# Redesigning an antibody against a rubrerythrin diiron-binding domain

The starting design is an antibody Fv that sits against the helices of a bacterial rubrerythrin diiron-binding domain-containing protein.

Target: MIAHDETQVWRLIMDVYEFAMQMEKDGEEHYLDLVKRSSSPGLQKIFTLLAGEEVEHYKYIDQLRQQSAVPQVKNRKVLKNVRNIFIEMREQKEATQAETAITIDAYRHARDIEEKSKTFYLERAKETKDGKIKLIFEQLAAEEEKHLHIMQNIVDFVSRSDPGNWLENAEWHHIDEY

Starting design: VH: QVQLQESGPGLVKPSETLSLTCTVSGGSIIENFVGWGWIRQPPGKGLEWIGSINRLGNTFYNPSLKSRVTISVDTSKNQFSLKMNSMTAADTAVYYCAREKQTISFTQGFKVKIYFDYWGQGTLVTVSS VL: QSALTQPPSVSGAPGQRVAISCTGSSANIGARSSAHWYQQLPRTAPKLLIYGNSKRPSGVPDRFSGSQSGTSASLVITGLQPEDEADYFCQSFDISLLASVFGTGTKVTVL

Co-folded model of the target and the binder:
């Protein structure tokens, strides 16, 4: 039974860089879909920011695939930028309307994708013997961990029985301490 | 826009080898996320996948044909080819080449999406004594 | 070979709705692999009609729709038109065989 581990079939279809590039492109497209689904201007800004992060990851992998100079994964301060967006939402008194169950499930799906992306990069880092490539994969895994953290917080906030209070809650103040 | 054109003999004698070539224009044979496939259709019947090759040179063959089929790529000519040994009358069919999208959807739980988005016009191959 | 199973034919009057089923297995339709659909007009090459279960390529009218449930896929044609008279094939990649598999084909007749 080959279907036991679907994550292994890709090795027969494409190389690791093509797989990673497809993974990042799918992530970008999913976040842009969340922009369309969300009724919150602040969350739309966050999802737009995260879509841009996936574009940068795609570019890093493409550079590795082309055997260009090894790129340095930049600290793009994504956690701090997200915290600043929450501050703007509160200052503008953005209404925190309840999201539909379908929309909340789409946010959970994005969180789950980020966890799988992180795991993928960690596993590839363990497999390579090239120390420079290993470091890049570890850095990308750390970036996906930040995205996972952001999406887990959003899911937790919008899933509360009293979602109108989460902007007043102190919990998002700590999102950039990660 | 990508275009594909089959070329090769229209008549093959029983027990001989069929050799077909597909020429790709308007795109590169080494494009990311694509591979190249051969599909045939006996007259009045359905479609049968013969095999495919990906950018890495990995080949996938219909298990029922695997022992007689070879697919190869010539990147310098932007072409890929089919060789099929030991032809019989049952192999009489229209033979198509096609571009194969080779992707995985991560947003749907690592669901494989492998399909044929551009097809050649097809070439009739008759196996006759 | 174990192909994806389709009804041999369906028919409908102009303007009506027809549906074509495509039945596979867990190795080729469902959680692990998507279904795709092709339209083949007489004496022409097949053309991609639906991919990824439900997506339409540019130029395909929205009266064509696709869906997947369990190990089956469905192609629906609403507002049936005379030019829709053709053979329709589903296709997927079987991850156990590492092979593309086509459906048995369905002839759509417009009455």
């Amino acid at each position: 039974m080959i279907a036991h581990d679907e994550t292994q079939v890709w090795r027969l279809i494409m190389d690791v860089y093509e797989f990673a590039m497809q993974m990042e492109k799918d992530g970008e497209e999913h976040y842009l879909d969340l922009v369309k689904r969300s009724s919150s201007p602040g969350l739309q800004k966050i999802f737009t920011l995260l879509a841009g992060e996936e574009v940068e990851h795609y570019k890093y992998i493409d550079q590795l695939r082309q055997q260009s100079a090894v790129p340095q994964v930049k600290n793009r301060k994504v956690l701090k930028n997200v915290r600043n967006i929450f501050i703007e939402m509160r200052e503008q008194k953005e209404a925190t309307q309840a999201e539909t169950a379908i929309t909340i499930d789409a946010y959970r799906h994005a969180r789950d994708i980020e966890e799988k992306s992180k795991t993928f990069y960690l596993e590839r880092a363990k497999e390579t013997k090239d120390g420079k490539i290993k470091l890049i994969f570890e850095q990308l895994a750390a970036e996906e961990e930040k995205h996972l953290h952001i999406m887990q917080n959003i899911v937790d906030f919008v899933s509360r029985s009293d979602p109108g209070n989460w902007l007043e809650n102190a919990e998002w103040h700590h999102i950039d301490e990660y | 826009q990508v275009q594909l054109q089959e070329s090769g003999p229209g008549l093959v004698k029983p027990s001989e080898t069929l050799s077909l070539t597909c020429t790709v224009s308007g795109g590169s044979i080494i494009e990311n996320f694509v591979g190249w496939g051969w599909i045939r259709q006996p007259p009045g019947k359905g479609l049968e996948w013969i095999g495919s090759i990906n950018r890495l040179g990995n080949t996938f063959y219909n298990p029922s044909l695997k022992s007689r089929v070879t697919i190869s790529v010539d990147t310098s000519k932007n072409q890929f080819s089919l060789k099929m040994n030991s032809m019989t009358a049952a192999d009489t069919a229209v033979y198509y080449c096609a571009r194969e999208k080779q992707t995985i959807s991560f947003t749907q739980g690592f669901k494989v999406k492998i399909y044929f988005d551009y097809w050649g016009q097809g070439t009739l191959v008759t196996v006759s004594s | 070979q174990s192909a994806l199973t389709q009804p041999p034919s369906v028919s409908g009057a102009p303007g009506q709705r027809v549906a074509i089923s495509c039945t596979g297995s867990s190795a080729n339709i469902g959680a692990r692999s998507s279904a795709h659909w092709y339209q083949q007009l007489p004496r022409t090459a097949p053309k991609l009609l639906i991919y990824g279960n439900s997506k339409r390529p540019s130029g395909v009218p929205d009266r064509f729709s696709g869906s997947q449930s369990g190990t089956s896929a469905s192609l629906v044609i609403t507002g049936l038109q005379p030019e829709d008279e053709a053979d329709y094939f589903c296709q997927s990649f079987d991850i156990s065989l590492l092979a593309s598999v086509f459906g048995t084909g369905t002839k759509v007749t417009v009455l």

Numbering runs sequentially along each chain. The heavy CDR-H3 loop lies across target Phe19, Met23, Asp26 and Ile113. CDR-H2 meets target Leu12 through Asp15 and Glu18, while the light chain touches target Glu6 and Leu12. All structures and binding effects here are computed, not measured.

## Heavy Thr107Leu

With heavy Thr107Leu in place, the binder is predicted to match the starting design. Both side chains rest against target Asp26, His30 and Ile113 from CDR-H3. The hydrogen bond to target His109 comes from the backbone, so it survives.

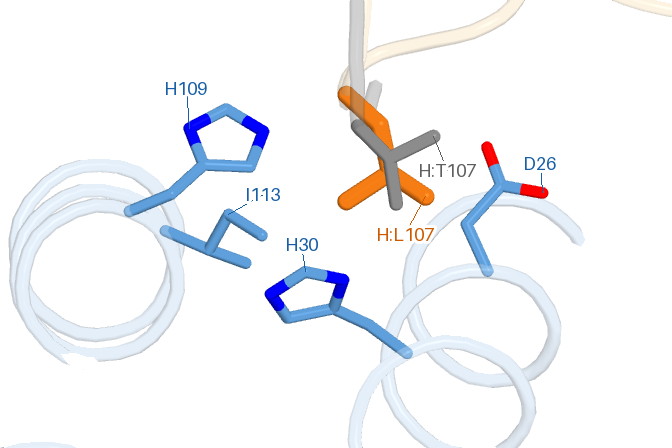
Heavy Thr107Leu beside target Asp26, His30, His109 and Ile113, with the old side chain gray, the new one orange and the target blue. In every panel, a dashed line is a polar contact in that particular model; some don't hold up in repeat predictions, and the text doesn't count them.

## Heavy Thr107Tyr

The heavy Thr107Tyr variant is expected to keep the starting affinity. Tyrosine trades packing on target Asp26 for packing on His109 and retains the backbone hydrogen bond. There seems to be room for a ring, but no net reward.

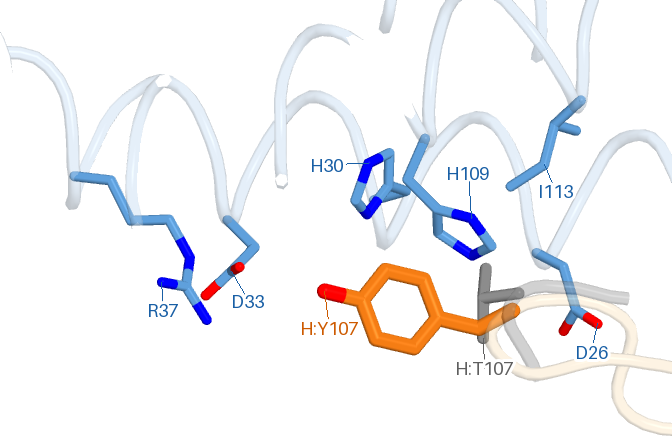
Heavy Thr107Tyr with target Asp26, His30, His109 and Ile113.

## Heavy Ser105Ala

Next to the starting design, the heavy Ser105Ala variant is predicted to bind about equally well. Either residue only grazes target Asp26, suggesting that the hydroxyl contributes little here.

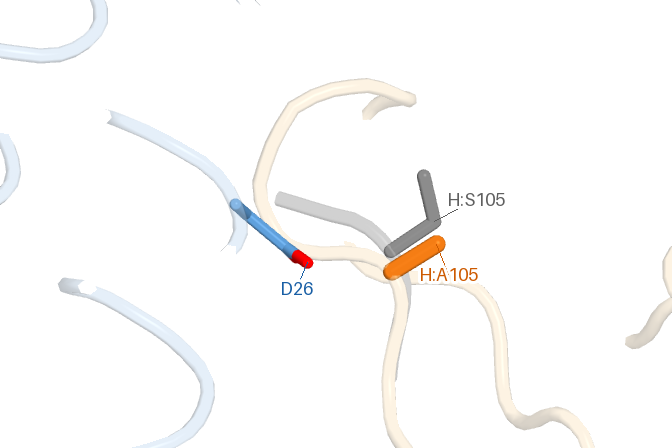
Heavy Ser105Ala near target Asp26.

## Heavy Phe33Trp

Given heavy Phe33Trp, the model expects improved binding. In CDR-H1, phenylalanine packs on target Glu18. Tryptophan also reaches target Met21 and hydrogen-bonds to the Glu18 backbone, so its larger ring and NH donor plausibly both help. Heavy Asn32 now contacts Glu18 too, while heavy Arg55 is no longer close to the like-charged target Arg65. Heavy Asn54 loses its bond to target Ile13, but this variant becomes the best design so far.

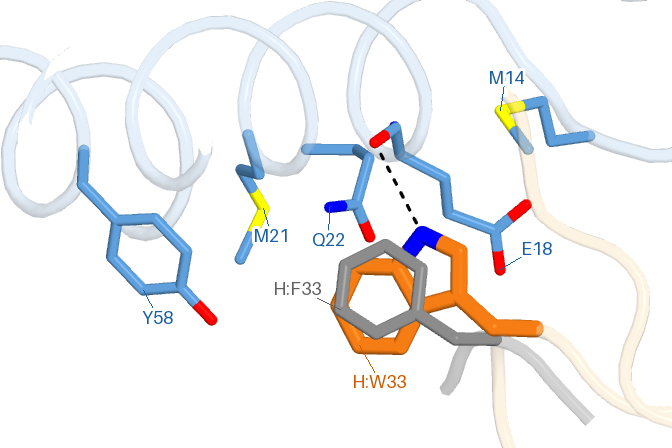
Heavy Phe33Trp among target Glu18, Met21 and Gln22.

## Heavy Thr103Ser, heavy Gly109Tyr and light Leu98Phe

Once heavy Thr103Ser, heavy Gly109Tyr and light Leu98Phe are made, the predicted interaction is strengthened. Position 103 only brushes the target before and after. Tyr109 packs on target Glu6, where glycine had no steady contact. In CDR-L3, Phe98 extends leucine's contact with target Leu12 to Val9 and Ile13, a nonpolar patch suited to a ring. Heavy Asn54 also regains its bond to Ile13.

No single replacement can take the credit, and all three carry forward.

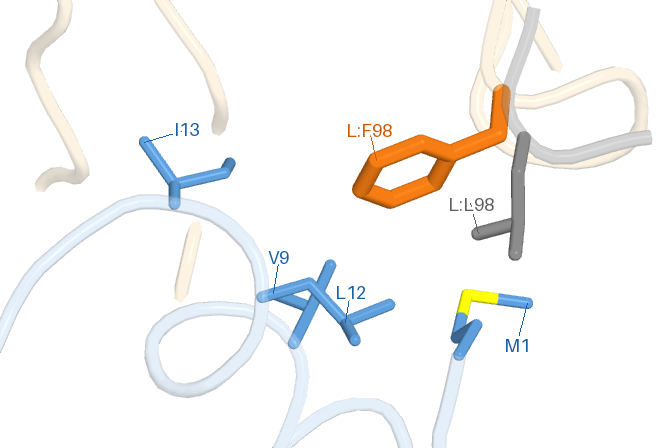
Light Leu98Phe against target Val9, Leu12 and Ile13.

## Heavy Thr107Leu on the updated design

With heavy Thr107Leu in place, the binder is now predicted to underperform the best design so far. In this background, Thr107 hydrogen-bonds to target Asp26 through both side chain and backbone. Leucine keeps the packing but loses these bonds, and heavy Ser105 loses its own bond to Asp26. Threonine had no such bonds in the starting design, which may explain why the same replacement was harmless there.

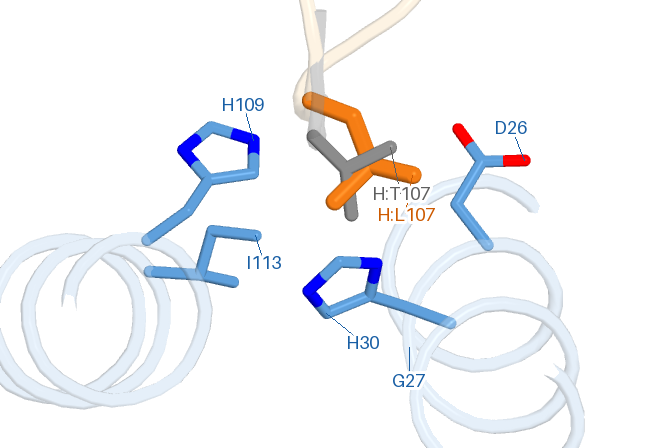
Heavy Thr107Leu with target Asp26, Gly27, His30, His109 and Ile113.

## Heavy Asn54Trp

The heavy Asn54Trp variant is expected to lose a great deal of affinity. Asparagine, in CDR-H2, hydrogen-bonds to the backbone of target Leu12 and Ile13, whereas tryptophan only packs against them. Heavy Trp33 also loses its Met21 contact and its bond to the Glu18 backbone. Bulk here probably both removes a polar anchor and displaces its neighbors.

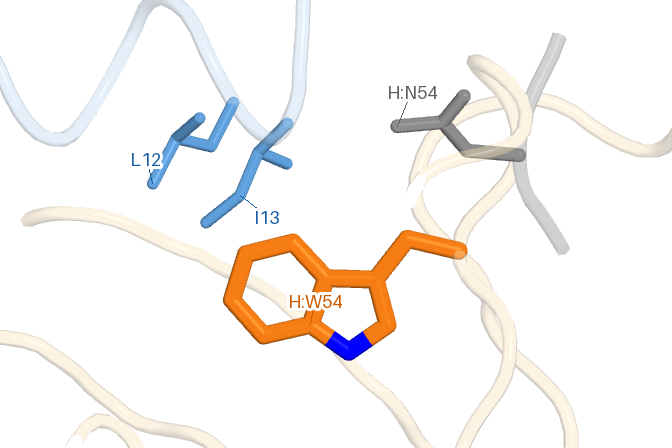
Heavy Asn54Trp beside target Leu12 and Ile13.

## Heavy Arg55Ala

Next to the best design so far, the heavy Arg55Ala variant is predicted to bind worse. Arginine forms salt bridges with target Asp15 and Glu18, while alanine makes no lasting contact. This acidic pair appears to want a positive partner.

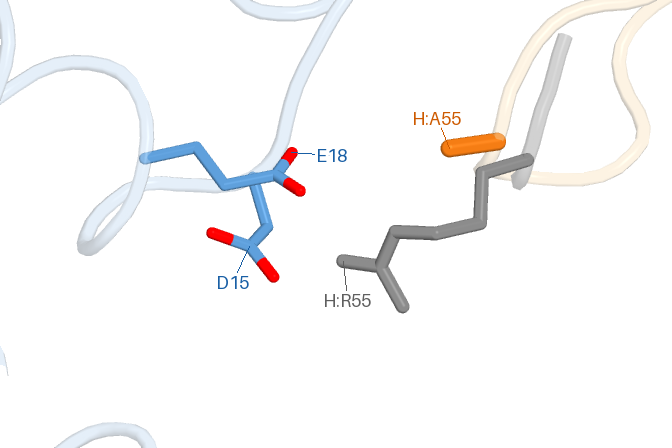
Heavy Arg55Ala facing target Asp15 and Glu18.

## Heavy Leu56Phe, Ser103Val and Phe106Met

Given heavy Leu56Phe, Ser103Val and Phe106Met, the model expects sharply diminished binding. Beforehand, Leu56 contacts target Met14, Ser103 skims Gln22, and Phe106 nestles among Phe19, Met23, Ile113, Lys116 and Ser117. The variant cannot be placed reliably on the target, so its new contacts are unknown. Losing the Phe106 ring is a plausible cause, but any of the three could be responsible.

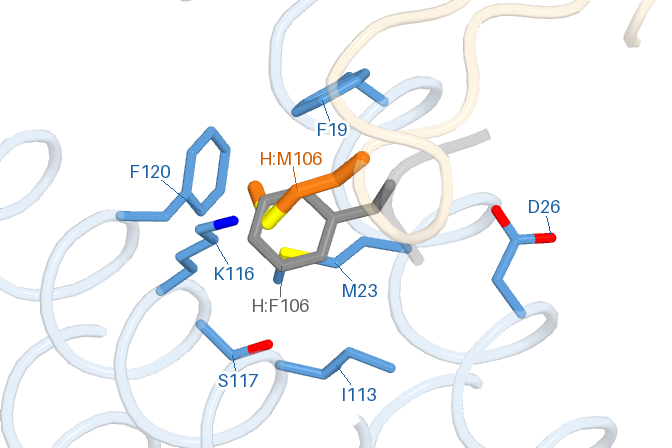
Heavy Phe106Met with target Phe19, Met23, Ile113, Lys116 and Ser117.

## Heavy Ser105Leu

Once heavy Ser105Leu is made, the modelled interaction is strengthened, giving a new best design so far. Serine's hydrogen bond to target Asp26 disappears, and leucine hardly touches that residue. The contacts do not explain the gain, though an effect on the shape of CDR-H3 is possible.

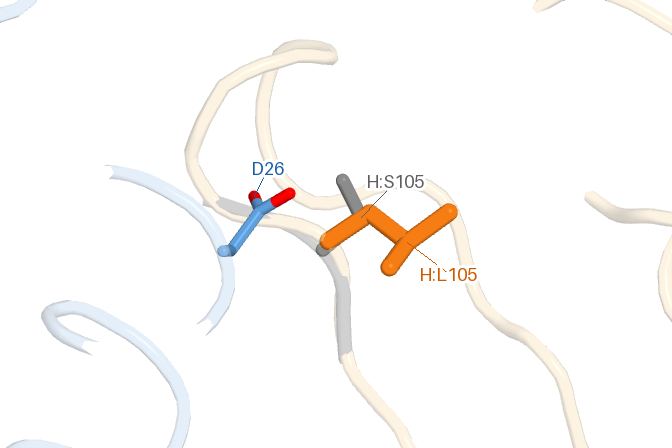
Heavy Ser105Leu near target Asp26.

## Heavy Arg55Lys

With heavy Arg55Lys in place, the binder is predicted to match the best design so far. Lysine keeps the salt bridge to target Glu18 and packs against it, although the Asp15 bridge goes, as does heavy Phe60's contact with target Leu12. Set beside the alanine result, this suggests that a long, positive side chain matters more than bridging both acids. Arginine stays.

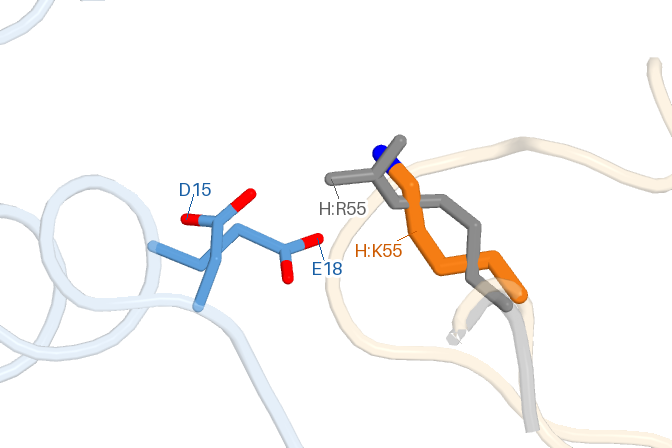
Heavy Arg55Lys facing target Asp15 and Glu18.

## Heavy Phe106Tyr

The heavy Phe106Tyr variant is expected to lose affinity. Tyrosine adds hydrogen bonds to target Lys116 and Ser117 but gives up phenylalanine's contact with Phe19. The new bonds may not repay the lost aromatic packing and the cost of burying a hydroxyl.

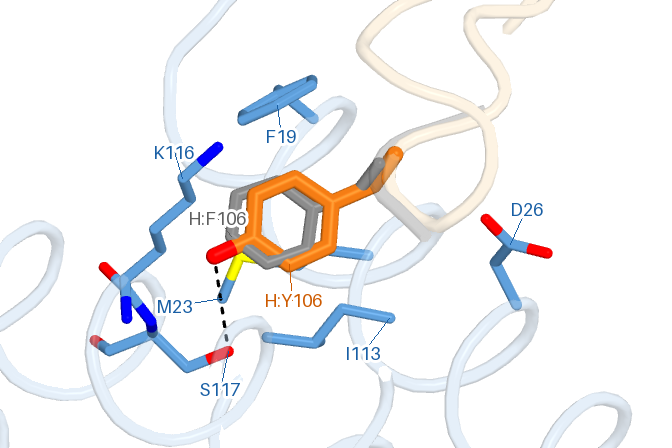
Heavy Phe106Tyr among target Phe19, Met23, Lys116 and Ser117.

## Heavy Phe106Arg

Next to the best design so far, the heavy Phe106Arg variant is predicted to bind far worse. Arginine gains a salt bridge to target Glu54 and hydrogen bonds to Met23 and Ser117, but loses packing on Phe19, Ile113 and Lys116. As with tyrosine, polar bonds seem a poor substitute for filling this largely nonpolar pocket.

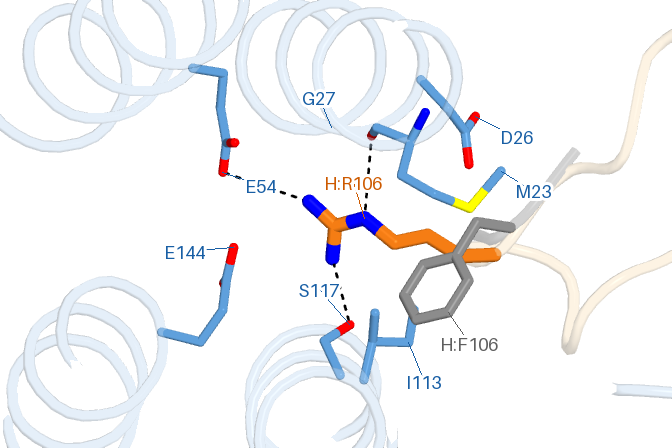
Heavy Phe106Arg with target Met23, Glu54, Ile113 and Ser117.

## Heavy Leu105Ala

Given heavy Leu105Ala, the model expects greatly diminished binding. Both residues barely reach target Asp26, but the neighbors change: heavy Ile104 loses target Val9 and Ile13, and heavy Phe106 loses Ile113. Leucine may help hold the loop in place, which would fit its advantage over serine and the earlier tie between serine and alanine.

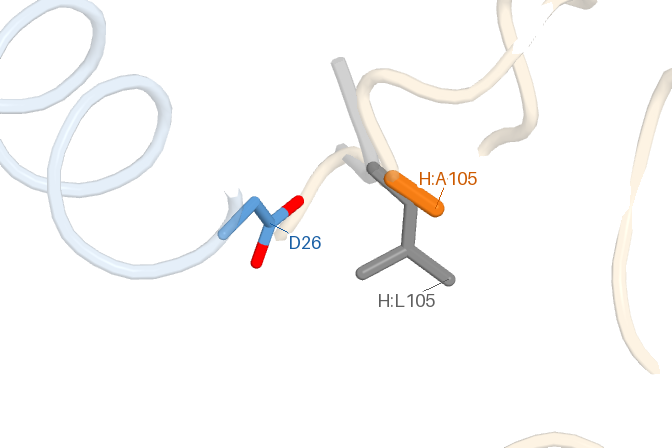
Heavy Leu105Ala near target Asp26.

## The final design

The best design overall carries heavy Phe33Trp, Thr103Ser, Ser105Leu and Gly109Tyr, plus light Leu98Phe. It is predicted to bind far better than the start, with a confidently modelled interface.

Final design: VH: QVQLQESGPGLVKPSETLSLTCTVSGGSIIENWVGWGWIRQPPGKGLEWIGSINRLGNTFYNPSLKSRVTISVDTSKNQFSLKMNSMTAADTAVYYCAREKQSILFTQYFKVKIYFDYWGQGTLVTVSS VL: QSALTQPPSVSGAPGQRVAISCTGSSANIGARSSAHWYQQLPRTAPKLLIYGNSKRPSGVPDRFSGSQSGTSASLVITGLQPEDEADYFCQSFDISLFASVFGTGTKVTVL

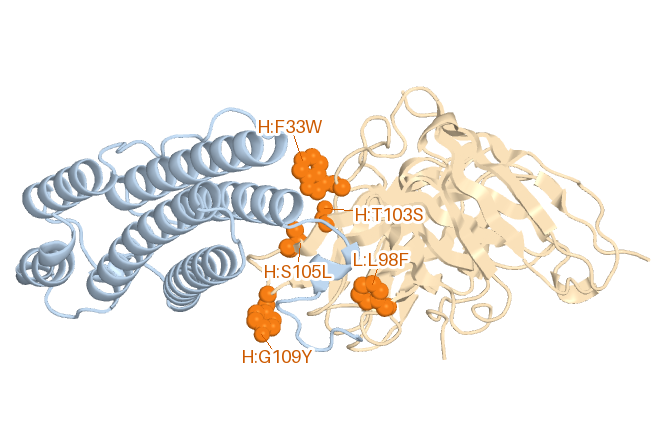
The final complex, with the target pale blue, the binder pale orange and the changed side chains as orange spheres.

## What this target wants

In CDR-H3, the predictions favor phenylalanine at heavy 106, packed among target Phe19, Met23 and Ile113. They also favor leucine at 105, despite its minimal contact, and threonine at 107 once it can hydrogen-bond to target Asp26. Heavy Ile104 and Phe110 add nonpolar packing, though neither was varied.

Around target Leu12 to Met21, they favor tryptophan at heavy 33, a compact hydrogen-bonding asparagine at 54, and arginine or lysine at 55. Heavy Ser103, heavy Tyr109 and light Phe98 are supported only as a group.

They argue against bulk at heavy 54, stripping the charged side chain from 55, shrinking 105, and putting polar or charged groups at 106, even when these make new hydrogen bonds.